# Minibinder mutations against an Actinomycetes PH domain-containing protein

A tryptophan on a helix of the target lies at the centre of this site, among small nonpolar side chains, with a glutamate nearby and arginines around the rim. The target is a PH domain-containing protein from Actinomycetes, and the binder is an 86-residue helical minibinder. All structures here are modelled, and every verdict on binding is a prediction drawn from them, not a measurement.

Target sequence: MRTKPATAAEVDAWLTVLHRRGHLHDVQAHPDGTWTVQERPTDAPWTLHHPVLAMDWIAQVVHRARAGQRNGRR

Starting binder: PSQKEMIEALFKEFDMMMAESEDFLNKYGGPSLLELFKEETEKMKEEFKSMSEDERKDFRKDFIDFIELFEDVYKAYRKIIEKLLQ

Modelled complex:
């Protein structure tokens, strides 16, 4: 079995879309292959050092966005 | 058709959409993207099993938004890959 490791291109696509949809306050892609991200304006910026770790963080953002959507309908 | 029936049709349609994208994503190193959508879809299908028809109305809107998220991310990914292949 094998799921191939996450790539920088996958991370870039996700961060671009999440930022455009308003789920992220800020995204900076750096030449060294890292990303500095900020989910909300009040959060401290956080640097993602590897595509695998970045995808883990992205999955959490997606999950929180879904959970907030359900709560917002109450 | 009932909300249940409409949603089950959406599940089938999205499974087909993901299957159609699989060759491109696997070929160009995108399986983490597909894996995330597959895993989250299975969670949504599990949540769906216990919903009332009223809850299903909101769920249907949520799932349509999720499908649109997939389309946006897939399109963004294709643009990046196509640029790299030029």
């Amino acid at each position: 079995m094998r799921t191939k490791p996450a790539t920088a291109a996958e991370v870039d696509a996700w961060l671009t879309v999440l930022h455009r949809r308003g789920h992220l306050h800020d995204v900076q892609a750096h030449p060294d292959g890292t990303w500095t991200v900020q989910e909300r304006p009040t959060d401290a910026p956080w640097t993602l050092h590897h595509p695998v770790l970045a995808m883990d963080w992205i999955a959490q953002v997606v999950h929180r966005a879904r959970a907030g959507q359900r709560n917002g309908r109450r | 058709p009932s909300q249940k029936e409409m949603i089950e049709a959406l599940f089938k349609e999205f499974d087909m959409m993901m299957a159609e994208s699989e060759d491109f994503l696997n070929k160009y190193g995108g399986p983490s993207l597909l894996e995330l959508f597959k895993e989250e879809t299975e969670k949504m299908k599990e949540e769906f099993k216990s919903m009332s028809e009223d809850e299903r109305k909101d769920f249907r809107k949520d799932f349509i938004d999720f499908i649109e998220l997939f389309e946006d991310v897939y399109k963004a990914y294709r643009k990046i890959i196509e640029k790299l292949l030029q």

The binder's second and third helices surround target W14 with L36, F37, L69 and V73. Each design mutates the reference, meaning the best binder so far, and mutations are carried forward only when they improve on it.

## S32->W/I80->T

Binder S32, early in helix 2, rests on target A6 and hydrogen-bonds through its backbone to target E10. I80, in helix 3, lies against target A9, D12 and A13. The pair is predicted to be damaging. W32 adds contacts with target K4, V52 and M55, but T80 keeps only A9, so lost nonpolar packing may outweigh the gain.

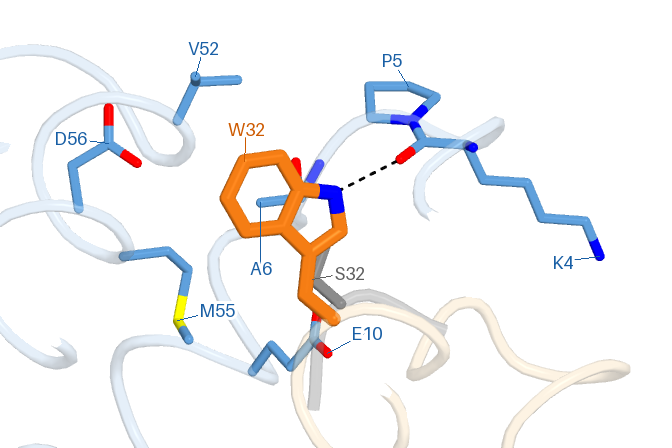
S32->W near target K4, A6, E10, V52 and M55, with the old side chain gray, the new one orange and the target's residues blue. Only one of the repeated predictions is pictured each time, with dashes for its possible hydrogen bonds; a bond that most other predictions lack is treated as absent in the text.

## V73->L/I80->N

In helix 3, V73 sits against target W14 and V17, while I80 covers target A9, D12 and A13. This design is predicted to bind far worse. L73 keeps both partners, but N80 trades its packing for a hydrogen bond to the A9 backbone, and binder L69 leaves target W14 and R21. Crowding at 73 and polarity at 80 could both contribute.

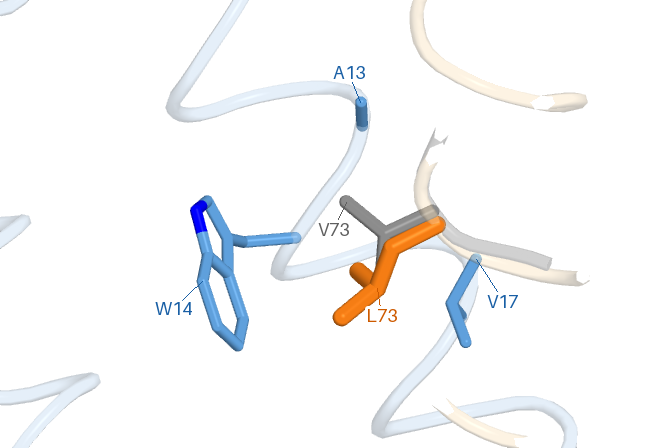
V73->L beside target A13, W14 and V17.

## D62->N

D62, in helix 3, touches and hydrogen-bonds to target Q69 and forms a salt bridge with target R73. The mutation is predicted to be tolerated, with no real change. Neutral N62 retains only the packing against Q69, which suggests that these polar links add little.

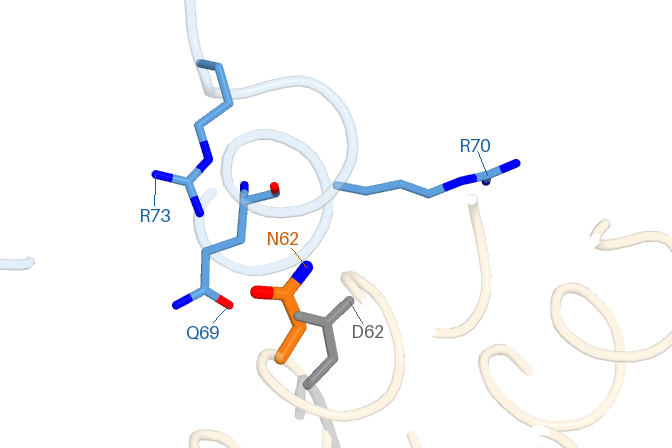
D62->N with target Q69, R70 and R73.

## L36->M

L36, in helix 2, contacts target W14 and A59. By the model, the design is about as likely to bind as the reference. M36 keeps both and adds target M55, while binder E47 loses its salt bridge to target R66. A flexible nonpolar side chain of similar size seems to do the same job.

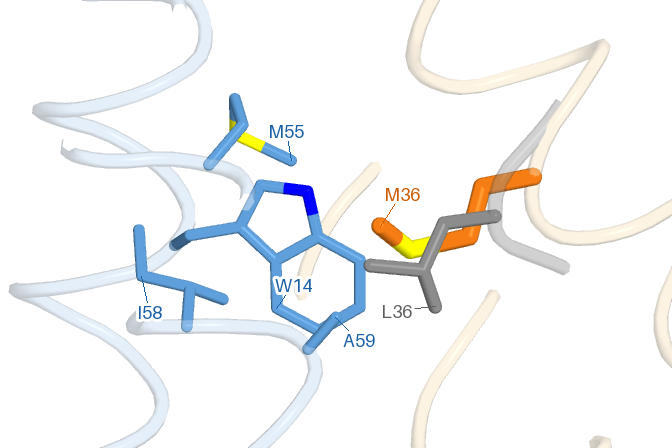
L36->M among target W14, M55, I58 and A59.

## F37->W/V73->I

F37 in helix 2 and V73 in helix 3 both meet target W14, and V73 also meets target V17. The predicted effect is strongly negative. I73 holds its contacts, but W37 only grazes W14, and binder L69 loses it. Added bulk probably disturbs the fit around the tryptophan, though either mutation could be responsible.

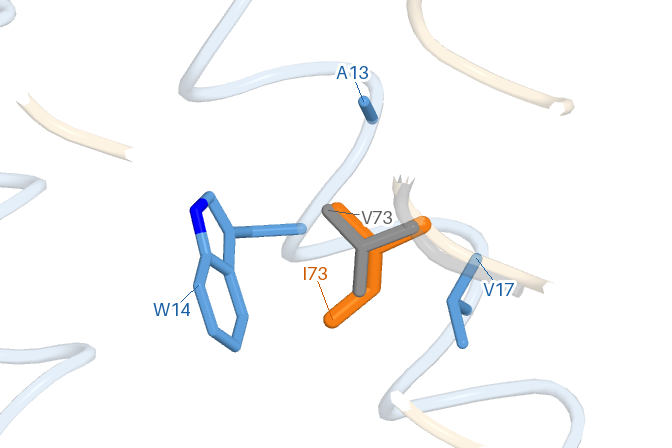
V73->I next to target A13, W14 and V17.

## D62->E

This mutation lengthens the acid that contacts target Q69 and R73. Predicted binding is essentially unchanged. E62 forms salt bridges with target R66 and R70 instead, so this arginine-rich edge appears to offer interchangeable partners.

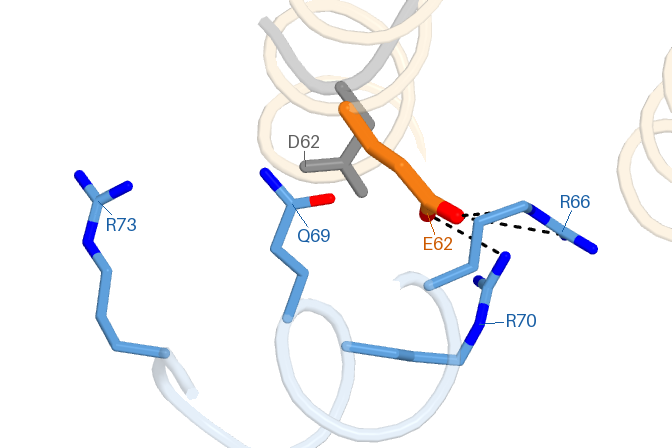
D62->E with target R66, Q69, R70 and R73.

## S32->D/E40->G

In helix 2, S32 contacts target A6 and E10, and E40 lies along target R66 in a salt bridge. By the model, the design is much less likely to bind. It has no reliable placement on the target, so new contacts cannot be read. D32 might repel E10, while glycine removes the acid facing R66 and may destabilize the helix.

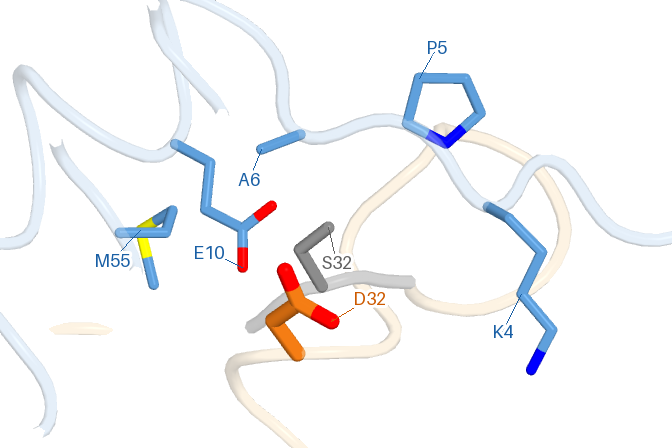
S32->D with target K4, A6, E10 and M55.

## E35->Y

E35, in helix 2, only brushes target T3. The predicted effect is neutral. Y35 makes just glancing contact with target R2 and K4, so there is apparently little lost or gained at this loop.

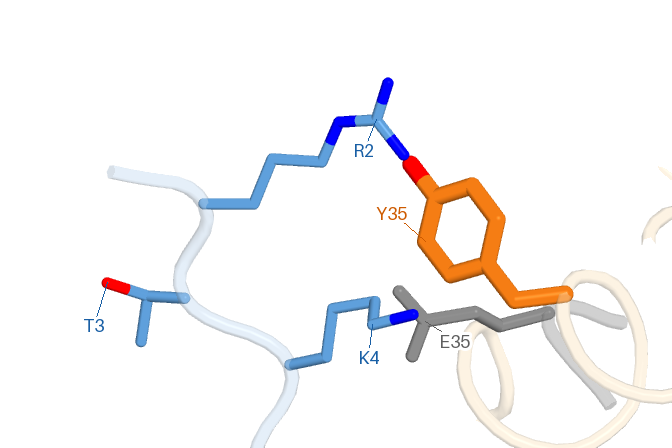
E35->Y by target R2, T3 and K4.

## V73->M

V73, against target W14 and V17, now changes alone. The mutation is predicted to be severely damaging. M73 contacts target A13 and W14 but not V17. Binder L69 shifts from W14 to target L18, and binder A76 loses A13. A new salt bridge from binder E68 to target R21 does not compensate. Together with the leucine and isoleucine designs, this suggests a space that fits nothing larger than valine.

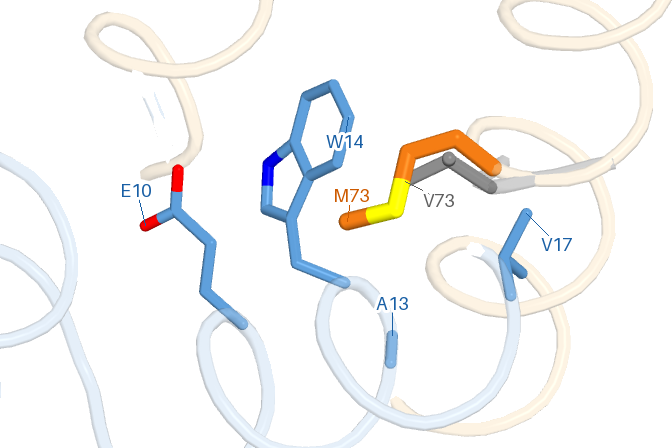
V73->M among target E10, A13, W14 and V17.

## P31->G

P31, near the start of helix 2, leans on target K4. The mutation is predicted to be advantageous, and this design becomes the reference. G31 makes a backbone hydrogen bond to target E10, binder L33 now packs against E10, and binder E35 bonds to the K4 backbone. Unlike proline, glycine has a backbone NH, which likely helps the target's carboxylate cap the helix's first turn.

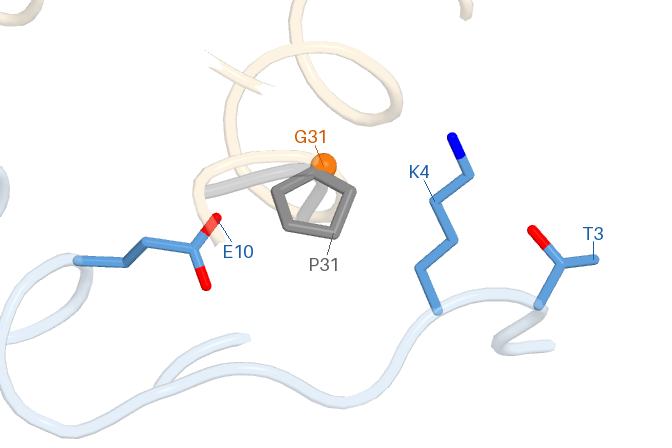
P31->G near target T3, K4 and E10.

## D62->N/E82->K

In the new reference, D62 only skims target Q69 and R70, and E82, also in helix 3, has no lasting target contact. The design is predicted to bind better, so both mutations join G31 in the reference. N62 and K82 remain just as detached, and the contacts do not explain the gain.

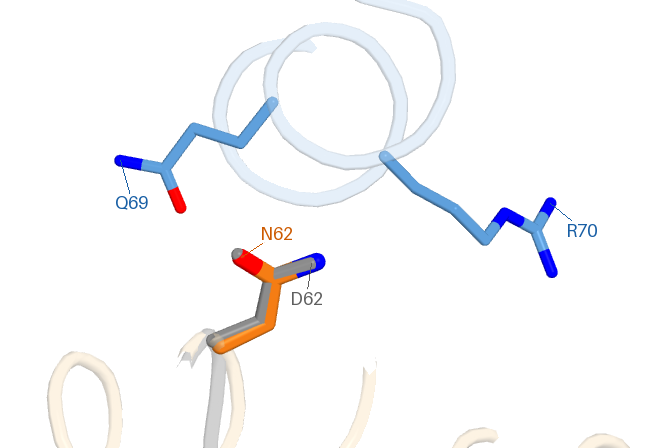
D62->N beside target Q69 and R70.

## G30->H/D72->R

G30, in helix 2, scarcely reaches target E10. D72, in helix 3, rests on target V17 and forms salt bridges with target R20 and R21. The predicted effect is sharply negative, and the model finds no dependable arrangement for the complex. Repulsion between R72 and those arginines is a plausible cause, although H30 may contribute.

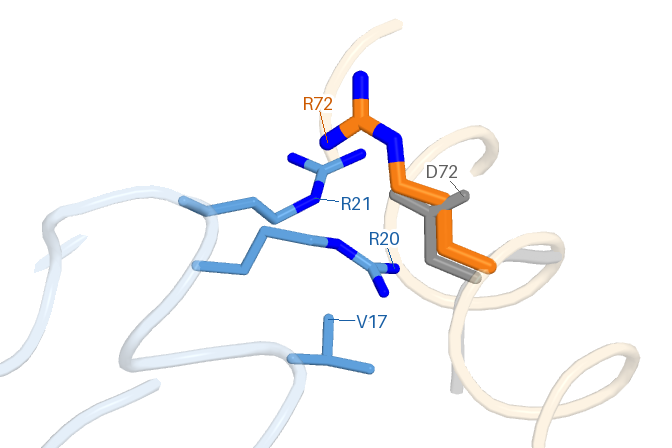
D72->R, laid onto the earlier design's pose, with target V17, R20 and R21.

## L33->R/L36->F

In helix 2, L33 lies against target E10 and W14 and bonds to E10 through its backbone. L36 contacts target W14, M55 and A59. The design is predicted to bind much worse. R33 leaves W14 for target A6 and M55, F36 exchanges M55 for target V62 and H63, and binder positions 31 and 33 lose their backbone bonds to E10. The larger side chains may push the helix off its cap.

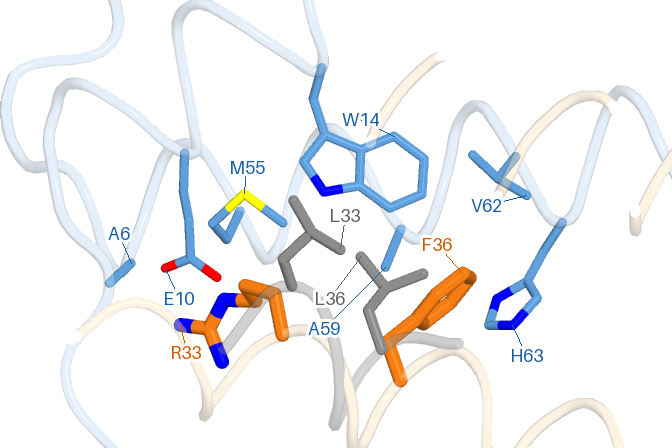
L33->R/L36->F with target A6, E10, W14, M55, A59, V62 and H63.

## L33->H/D65->E

L33 contacts target E10 and W14, whereas D65, in helix 3, is only marginally in touch with target R21 and Q69. By the model, this design is less likely to bind. H33 preserves the leucine's contacts and E65 hydrogen-bonds to Q69, but binder E68 and L69 let go of R21. Polar histidine may suit W14 less well, though its effect is not isolated.

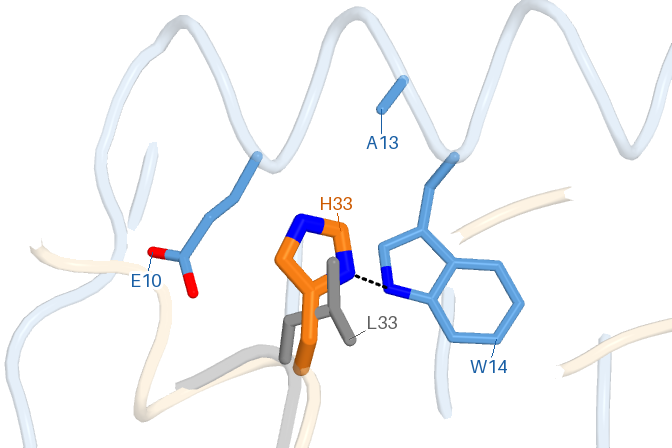
L33->H against target E10, A13 and W14.

## E35->Y with G31, N62 and K82

E35 now packs against target T3 and K4 and hydrogen-bonds to the K4 backbone. The mutation is predicted to be damaging. Y35 rests only on target M1, and N26 in binder helix 1 loses its hydrogen bond to K4, although contacts form elsewhere with target A6 and Q69. This once-tolerated mutation probably costs more because E35 now has interactions to lose.

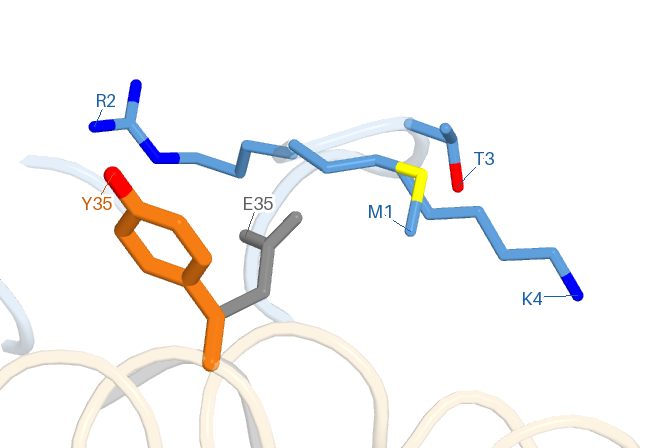
E35->Y along target M1, R2, T3 and K4.

## D65->W

D65 makes only faint contact with target R21 and Q69. Tryptophan is predicted to be tolerated, leaving the design level with the reference. W65 lies across target A65, R66 and Q69, so extra contact on this rim appears to bring little benefit.

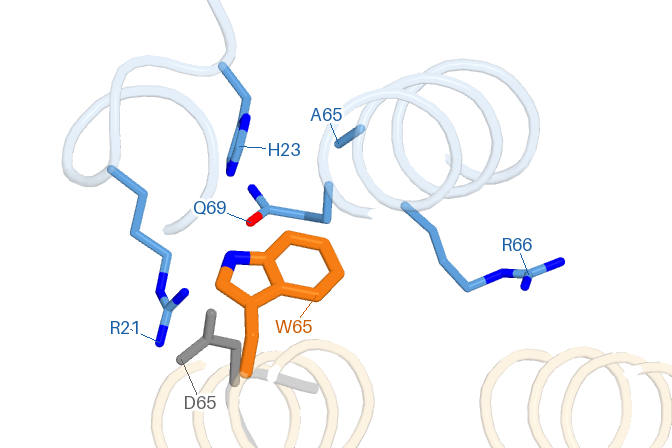
D65->W near target R21, A65, R66 and Q69.

## G31->Y/M44->E

G31 bonds through its backbone to target E10, and M44, further along helix 2, rests on target R66. The predicted effect is negative. Y31 keeps the E10 bond and engages target K4, while E44 forms salt bridges with target R66 and R70. Binder N26 and E35 lose their hydrogen bonds to K4, suggesting that the ring displaces the target's loop, though losing methionine may also matter.

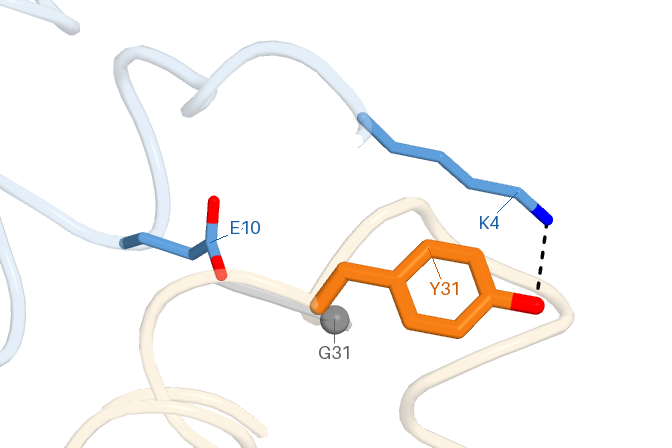
G31->Y with target K4 and E10.

## E35->Q/N62->D

E35 holds target T3 and K4, while N62 hardly meets target Q69 and R70. The design is predicted to bind worse. Q35 merely brushes target R2, and D62 settles against R70. Releasing the loop is a likely cause, but the two mutations are not separated.

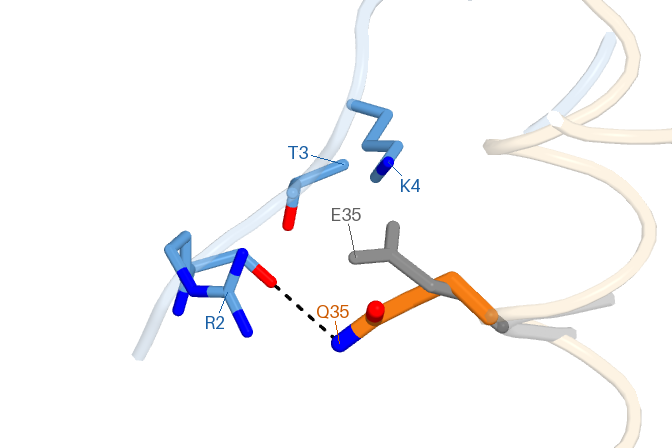
E35->Q by target R2, T3 and K4.

## P31->G/D62->N/E82->K

The best design overall carries these three mutations. It is predicted to bind far better than the start, and its interface is modelled with confidence.

Final binder: PSQKEMIEALFKEFDMMMAESEDFLNKYGGGSLLELFKEETEKMKEEFKSMSEDERKDFRKNFIDFIELFEDVYKAYRKIIKKLLQ

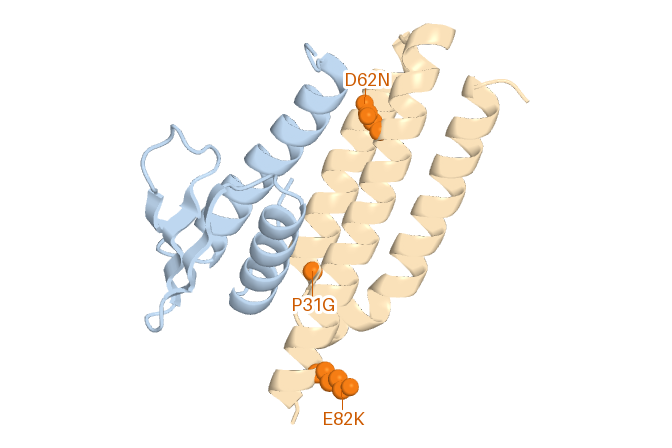
The whole final complex, with the target pale blue, the binder pale orange and the side chains that differ from the start as orange spheres.

## What the target wants from a binder

The predictions favor a close nonpolar fit around target W14, built from binder L33, L36, F37, L69 and V73 and extended over target A9 and A13 by A76, Y77 and I80. Valine is preferred at 73, while 36 accepts leucine or methionine. They also favor backbone NH groups at binder positions 31 to 33 facing target E10, with glycine at 31, and N26 and E35 holding target K4. Binder acids E40 and D72 complement target R66 and the R20 and R21 pair, respectively, whereas binder positions 62 and 65 are permissive.

The clearest things to avoid are a larger side chain at 73, proline at 31 and replacing E35 once it engages the loop. On the weaker evidence of paired mutations, the predictions also disfavor larger aromatics at 31, 36 or 37, polar residues at 33 or 80, and removing the acids at 40 or 72.